Mutating a nanobody against an Aequorivita PAS domain-containing protein

The target was a PAS domain-containing protein from Aequorivita.

Target sequence: MEQENDFIKREIQKLTMILMKLFDKTSSADVNSFEAVVFETNEKLEEFFGFTLNEIATTENSKLMEKAESFHEVHLEKLIEVVYQIIQKSEEVKMDFDFETKELSKKLLLMIDFANDKSKSFSVERMNMKSQLIKNSNK

Starting nanobody, with each chain numbered sequentially rather than by an antibody scheme: QLQLVESGGGLVQAGGSLRLSCTASGSIYFMGWFRQGPGKEREFVAYIYVYSRNAYYADSVKGRFTISRDNAKNTLYLQMNSLKSEDTAVYYCAAVGPRSPDDELVWGKGTRVTVSS

Predicted complex (target, then binder):
């Protein structure tokens, strides 16, 4: 029986769904709700990846990429999307947190490049996020 | 290729303790323990994501078993305390790498734990 393989696939999907929910909450957040969304995001990132948004922003590049090598491919993709949306929403609602948005953006660009290097297929979404992050850094 | 080697099984009296070990030969994103008792289906015991601080347990072992990992040795441990006769089983280490095809689990050969009354 392959019931145990079904178990691991459900566990992979469970974290995928948690990340998608965080993305959706971030997308729909306003000035009144965003602080709570950032708090929940940090809780989930710490629980499932072992770091907070500030830790992503402040971890040395080589150590961050070493950690990213052990992430499941789908989880890395969704993590990038969540962090991207946090950065975009932070600028939209003009709120400050314990993470430096500029530093977080630099680390996210590294993670996108890593994901591109590991993927054999082109991703329009990663290209769009990369272009937007570069534009924002020029402001 | 990902390979897993378990050790630490044996005979122990009820109320006793054992520590199981599982060493992996490659990159891991998920590692866990499963067990199969006599005449039973294989069941989940405990697991950990390699990059997470948190462990997850089946209700039947919560509070008695502790899963932990030594990243330097690429080794997963299961500390089993307050053992009961119903814990008698072959214990299997299972893992999947971050880019394993179809997310298929790789299994160790198993290590037998017998809890006598």
């Amino acid at each position: 029986m392959e019931q145990e393989n079904d178990f691991i696939k459900r566990e992979i999907q469970k974290l995928t769904m948690i990340l998608m929910k965080l993305f959706d909450k971030t997308s729909s957040a306003d000035v009144n709700s965003f602080e709570a969304v950032v708090f929940e995001t940090n809780e989930k990132l710490e629980e499932f990846f072992g770091f907070t948004l500030n830790e992503i922003a402040t971890t040395e590049n080589s150590k961050l990429m070493e950690k990213a090598e052990s992430f499941h491919e789908v989880h890395l993709e969704k993590l990038i999307e969540v962090v991207y949306q946090i950065i975009q929403k932070s600028e939209e609602v003009k709120m400050d947190f314990d993470f430096e948005t500029k530093e977080l953006s630099k680390k996210l660009l590294l993670m996108i490049d890593f994901a591109n290097d590991k993927s054999k297929s082109f991703s329009v979404e990663r290209m769009n996020m990369k272009s937007q992050l570069i534009k924002n850094s020029n402001k | 290729q990902l390979q897993l080697v378990e050790s630490g099984g044996g005979l122990v009296q009820a109320g006793g303790s054992l520590r199981l070990s599982c060493t992996a030969s490659g990159s891991i994103y998920f590692m866990g323990w499963f067990r199969q008792g006599p005449g039973k289906e294989r069941e989940f015991v405990a697991y950990i994501y390699v990059y997470s601080r948190n462990a997850y347990y089946a209700d039947s072992v919560k509070g008695r078993f502790t899963i932990s990992r030594d990243n330097a040795k690429n080794t997963l441990y299961l500390q089993m305390n307050s053992l009961k006769s119903e814990d008698t089983a072959v214990y299997y280490c299972a893992a999947v790498g971050p880019r394993s095809p179809d997310d298929e689990l790789v299994w160790g050969k198993g290590t037998r734990v017998t809890v006598s009354s």

All structures and binding effects described here were predicted by computation, and none was measured.

The first candidate carried F30Q, and with it the binder was predicted to bind less tightly. F30 had packed against the target's helical residues F7 and I8, whereas the mutant could not be placed reliably. A polar amide was probably a poor substitute for a phenyl ring on this nonpolar surface. The starting nanobody remained the template, the best design so far and the one to be mutated next.

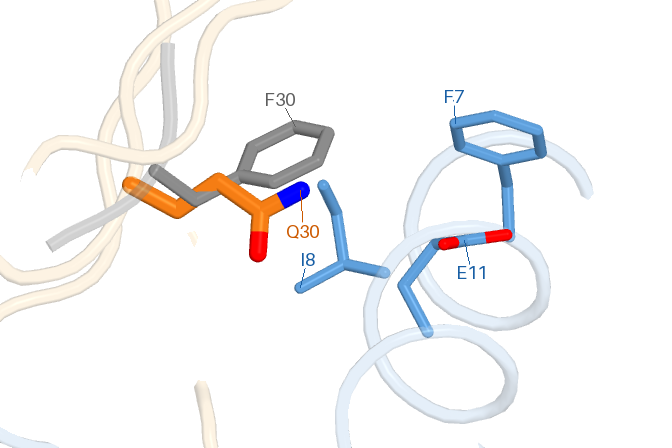
F30Q with target residues F7, I8 and E11, showing the old side chain in gray, the new one in orange and the target's residues in blue. Here and below, any dashes link polar atoms that lie close in one sampled model; the text counts only contacts that most of the models share.

Next, P98Q lowered predicted binding. The proline had rested against the target's S70, and no dependable complex emerged with glutamine. Proline restricts the backbone, so its loss may have loosened the binder's loop.

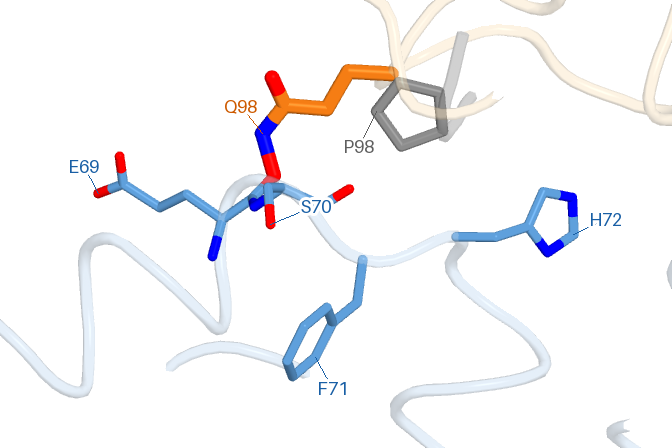
P98Q beside target residues E69, S70, F71 and H72.

For R53M, the prediction was essentially unaltered binding. R53 had only grazed the target's E46 and E47, and methionine found no lasting partner, so there was apparently little to lose in this template. The mutation was not kept.

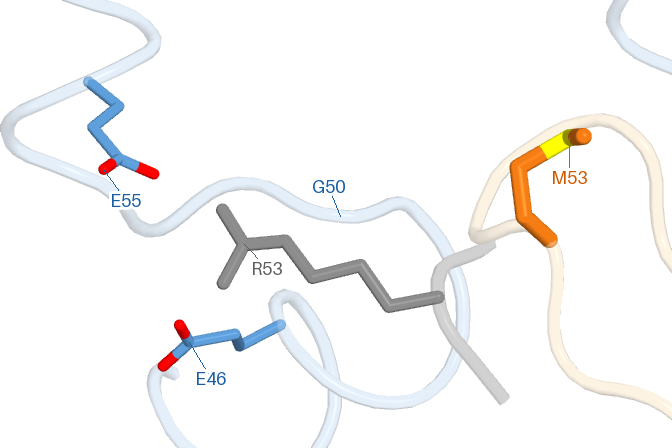
R53M with target residues E46, G50 and E55.

The P98L candidate was computed to bind worse than the template. Proline's contact with the target's S70 gave way to an uncertain arrangement. Since nonpolar leucine and polar glutamine both fell short, proline's ring probably mattered more than polarity.

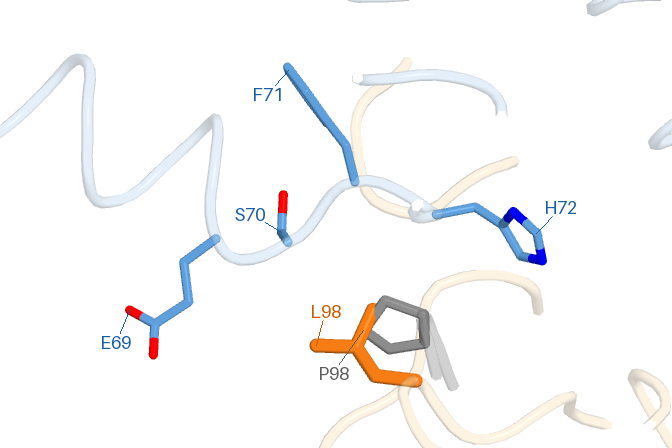
P98L beside target residues E69 to H72.

Y29N looked like a weaker binder than the template in the prediction. Y29 had lain against the target's I12 and H72, but the asparagine variant had no well-defined position, leaving the cause of the decline unclear.

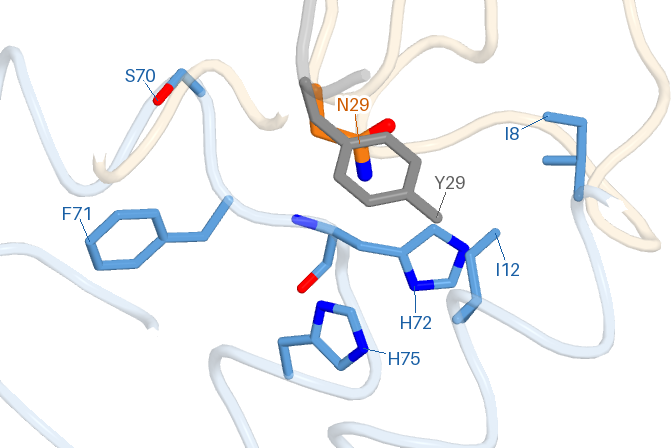
Y29N with target residues including I12, H72 and H75.

Set against the same template, Y29P was predicted to be roughly equivalent and was not adopted. It too removed the ring that met the target's I12 and H72, and its placement was also uncertain. Loss of the ring alone therefore could not explain the asparagine result, and the contacts did not show why proline was tolerated.

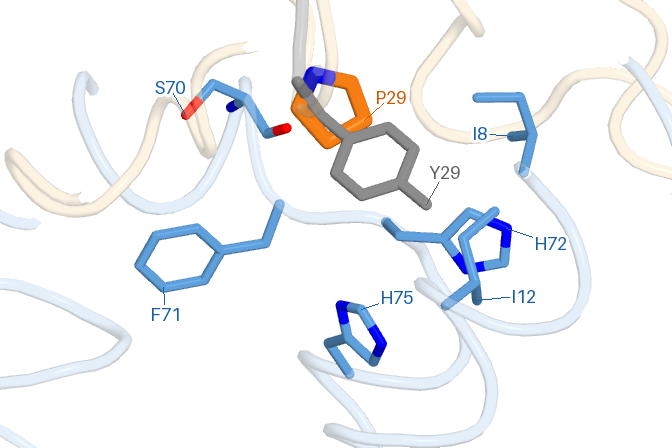
Y29P with target residues including I12, H72 and H75.

With Y51F, the modelled binder appeared to hold the target about as tightly. Phenylalanine preserved the packing against the target's F48, F49, S70 and F71 but lost the hydrogen bond to H75. This suggested that the ring mattered more than the hydroxyl in this largely aromatic patch. The template kept its tyrosine.

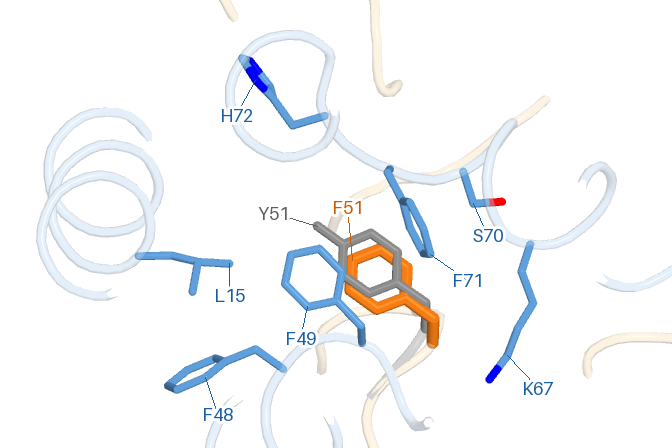
Y51F among target residues including F48, F49, S70 and F71.

S52G and A55P together raised predicted binding. S52 had touched the target's F48 and hydrogen-bonded to the backbone of E47, while glycine only brushed them. Position 55 made no stable contact before or after. Nearby, the binder's R53 gained a backbone-to-backbone hydrogen bond with the target's E47, and farther away its R99 reached the target's F71 backbone and F114. Glycine may have let the loop bend differently while proline stiffened its flank, but neither was tested alone. Both entered the template.

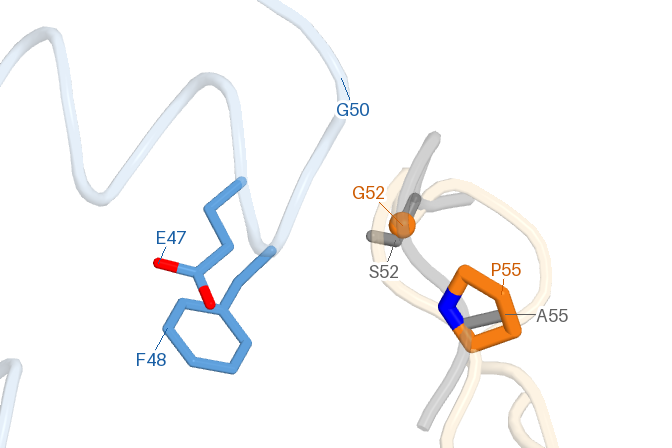
S52G and A55P with target residues E47, F48 and G50.

The calculation for P98H indicated impaired binding. In the new template, P98 packed against the target's S70 and shared a backbone hydrogen bond with its E73. The histidine variant did not settle convincingly on the target, again suggesting that proline held the loop in a useful shape.

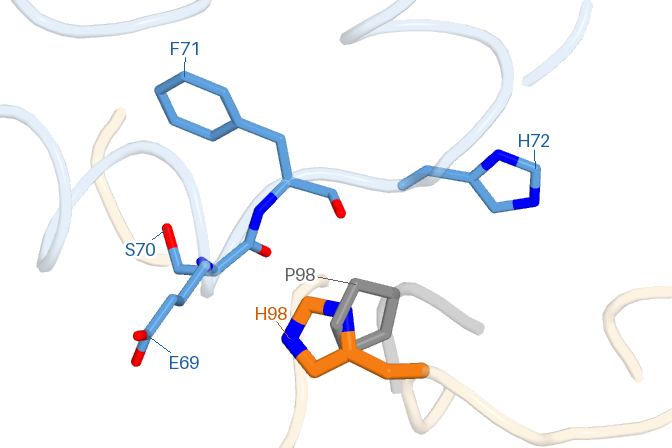
P98H beside target residues E69 to H72.

The candidate combining R53Y and D102Y was expected to bind worse. By now R53 formed a salt bridge with the target's E46, while D102 scarcely reached the target's K9. Tyrosine could not replace arginine's charge, a plausible cost, but the new geometry was unreliable and neither mutation could be blamed separately.

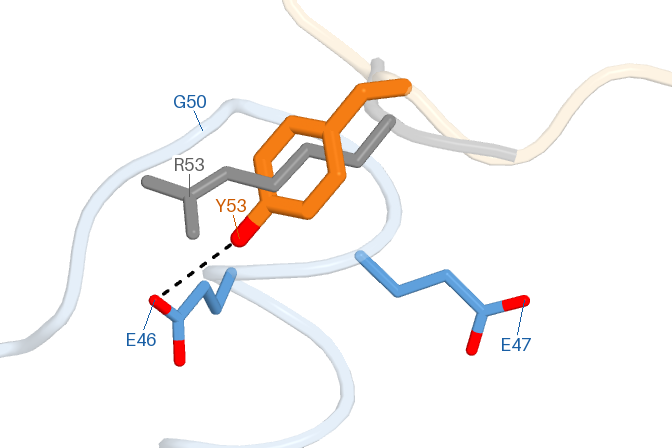
R53Y with target residues E46, E47 and G50.

V96I looked like a better binder than the template in the model. Valine had hardly reached the target's I8, whereas isoleucine packed against both I8 and I12. Its extra carbon probably filled space beside this hydrophobic helix face. Elsewhere, the binder's Y49 gained contact with the target's L15, and its Y51 drew away from the target's S70 and F71. V96I was carried forward.

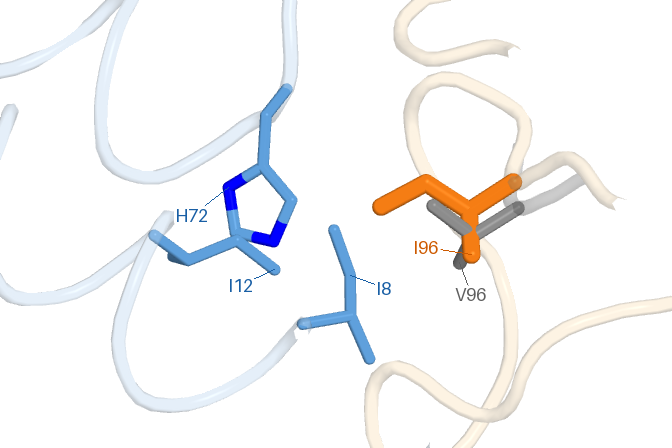
V96I with target residues I8, I12 and H72.

Compared with that template, D103F was predicted to bind far better. Aspartate had touched the target's I12 and H72 and hydrogen-bonded to the latter. Phenylalanine gave up the bond, kept both contacts and extended to the target's V74 and H75. A broad, uncharged ring likely suited these aliphatic and histidine side chains better than a carboxylate, which is costly to remove from water. The binder's Y29, F30 and F34 also gained packing, although I96 lost touch with the target's I8. D103F joined the template.

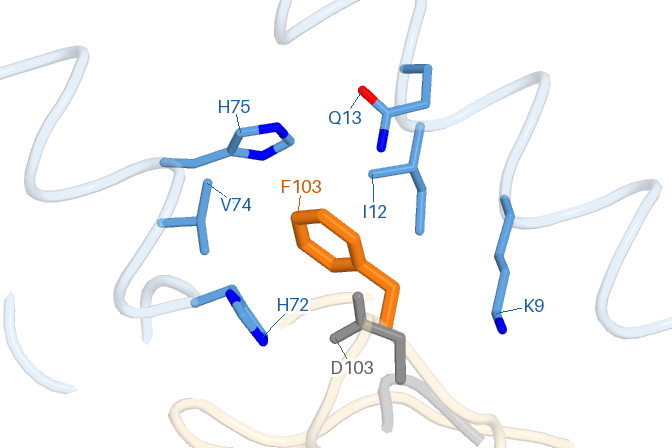
D103F among target residues including I12, H72, V74 and H75.

G52K sharply lowered computed binding. Glycine had only skimmed the target's E47, F48 and F49. Lysine packed against E47 and F48, but the binder's Y51 lost a backbone hydrogen bond with the target's G50, and its Y29 lost contact with the target's F49 and S70. The long side chain may have pushed the loop out of a close fit, outweighing any attraction to the glutamate.

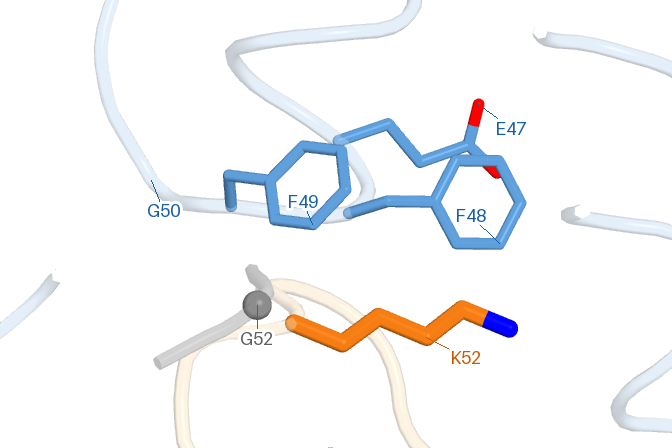
G52K with target residues E47 to G50.

For Y29L with F103Y, the prediction was greatly impaired binding. In the template, Y29 lay against the target's F49, S70, F71, H72 and H75, hydrogen-bonding to H75, while F103 covered the adjoining patch. The double mutant could not be positioned with confidence. Losing one ring, adding a hydroxyl to the other, or both could have been responsible.

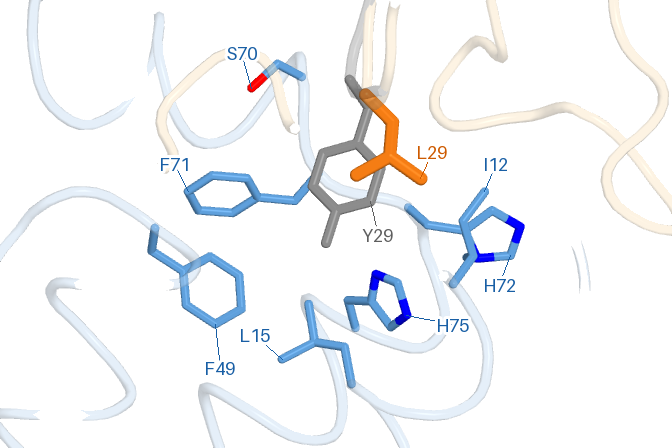
Y29L among target residues including F49, S70, F71, H72 and H75.

The F103K candidate was modelled as binding far worse. Lysine still met the target's I12 and H72, but left V74 and H75 and lay against K9. The binder's D102 also lost its salt bridge to that same K9. Lost packing and repulsion between the two lysines were likely causes, and side chains of either charge had now fared much worse here than phenylalanine.

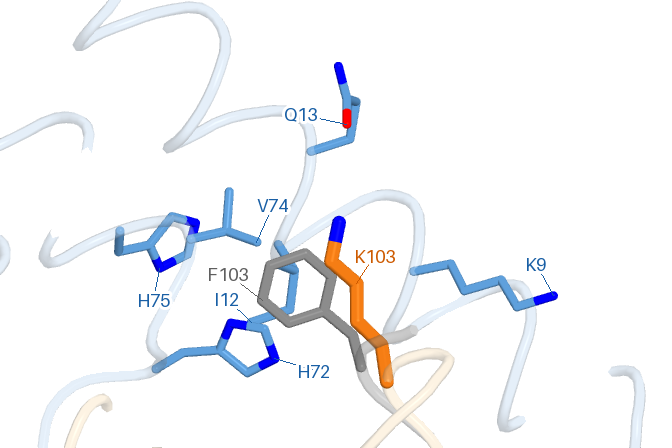
F103K with target residues including K9, I12, H72 and V74.

Relative to the template, Y49F gave about the same predicted binding. Phenylalanine retained the packing on the target's L15 and F48 and added I12, so the hydroxyl seemed dispensable. The mutation was not kept.

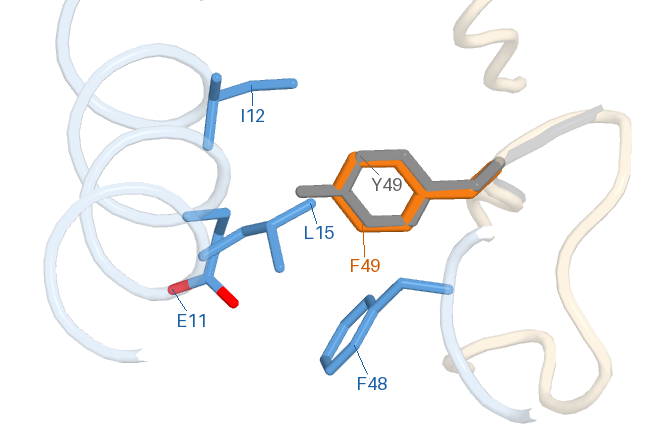
Y49F with target residues E11, I12, L15 and F48.

The best design overall carried S52G, A55P, V96I and D103F. It was predicted to bind far better than the starting nanobody, with a confidently modelled interface.

Final sequence: QLQLVESGGGLVQAGGSLRLSCTASGSIYFMGWFRQGPGKEREFVAYIYVYGRNPYYADSVKGRFTISRDNAKNTLYLQMNSLKSEDTAVYYCAAIGPRSPDFELVWGKGTRVTVSS

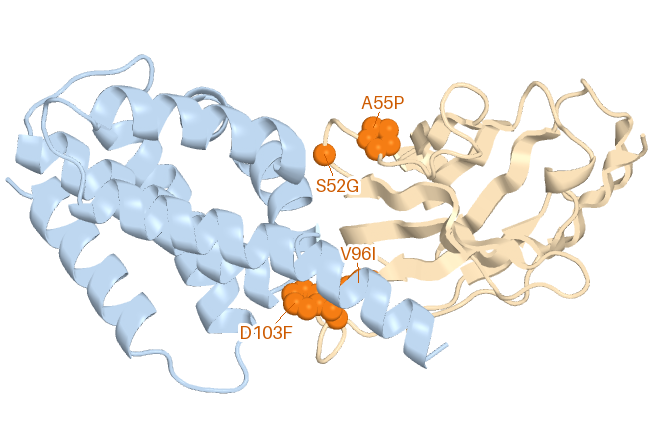
The final complex, with the target in pale blue, the binder in pale orange and the side chains that differ from the start as orange spheres.

The predictions favored nonpolar cover for the target's I8 and I12 and the neighboring H72, V74 and H75. On the binder, this meant phenylalanine at 103 above all, supported by isoleucine at 96 and phenylalanine at 30. Either tyrosine or phenylalanine served at 49 and 51. Y29 packed extensively in the final complex, although the earlier tolerance of proline left its requirements uncertain. In the binder's loops, the predictions favored proline at 98 and glycine at 52 paired with proline at 55, while R53 and D102 complemented the charges of the target's E46 and K9. The changes to avoid were a charge at 103, a long side chain such as lysine at 52, a polar amide at 29 or 30, and loss of the proline at 98.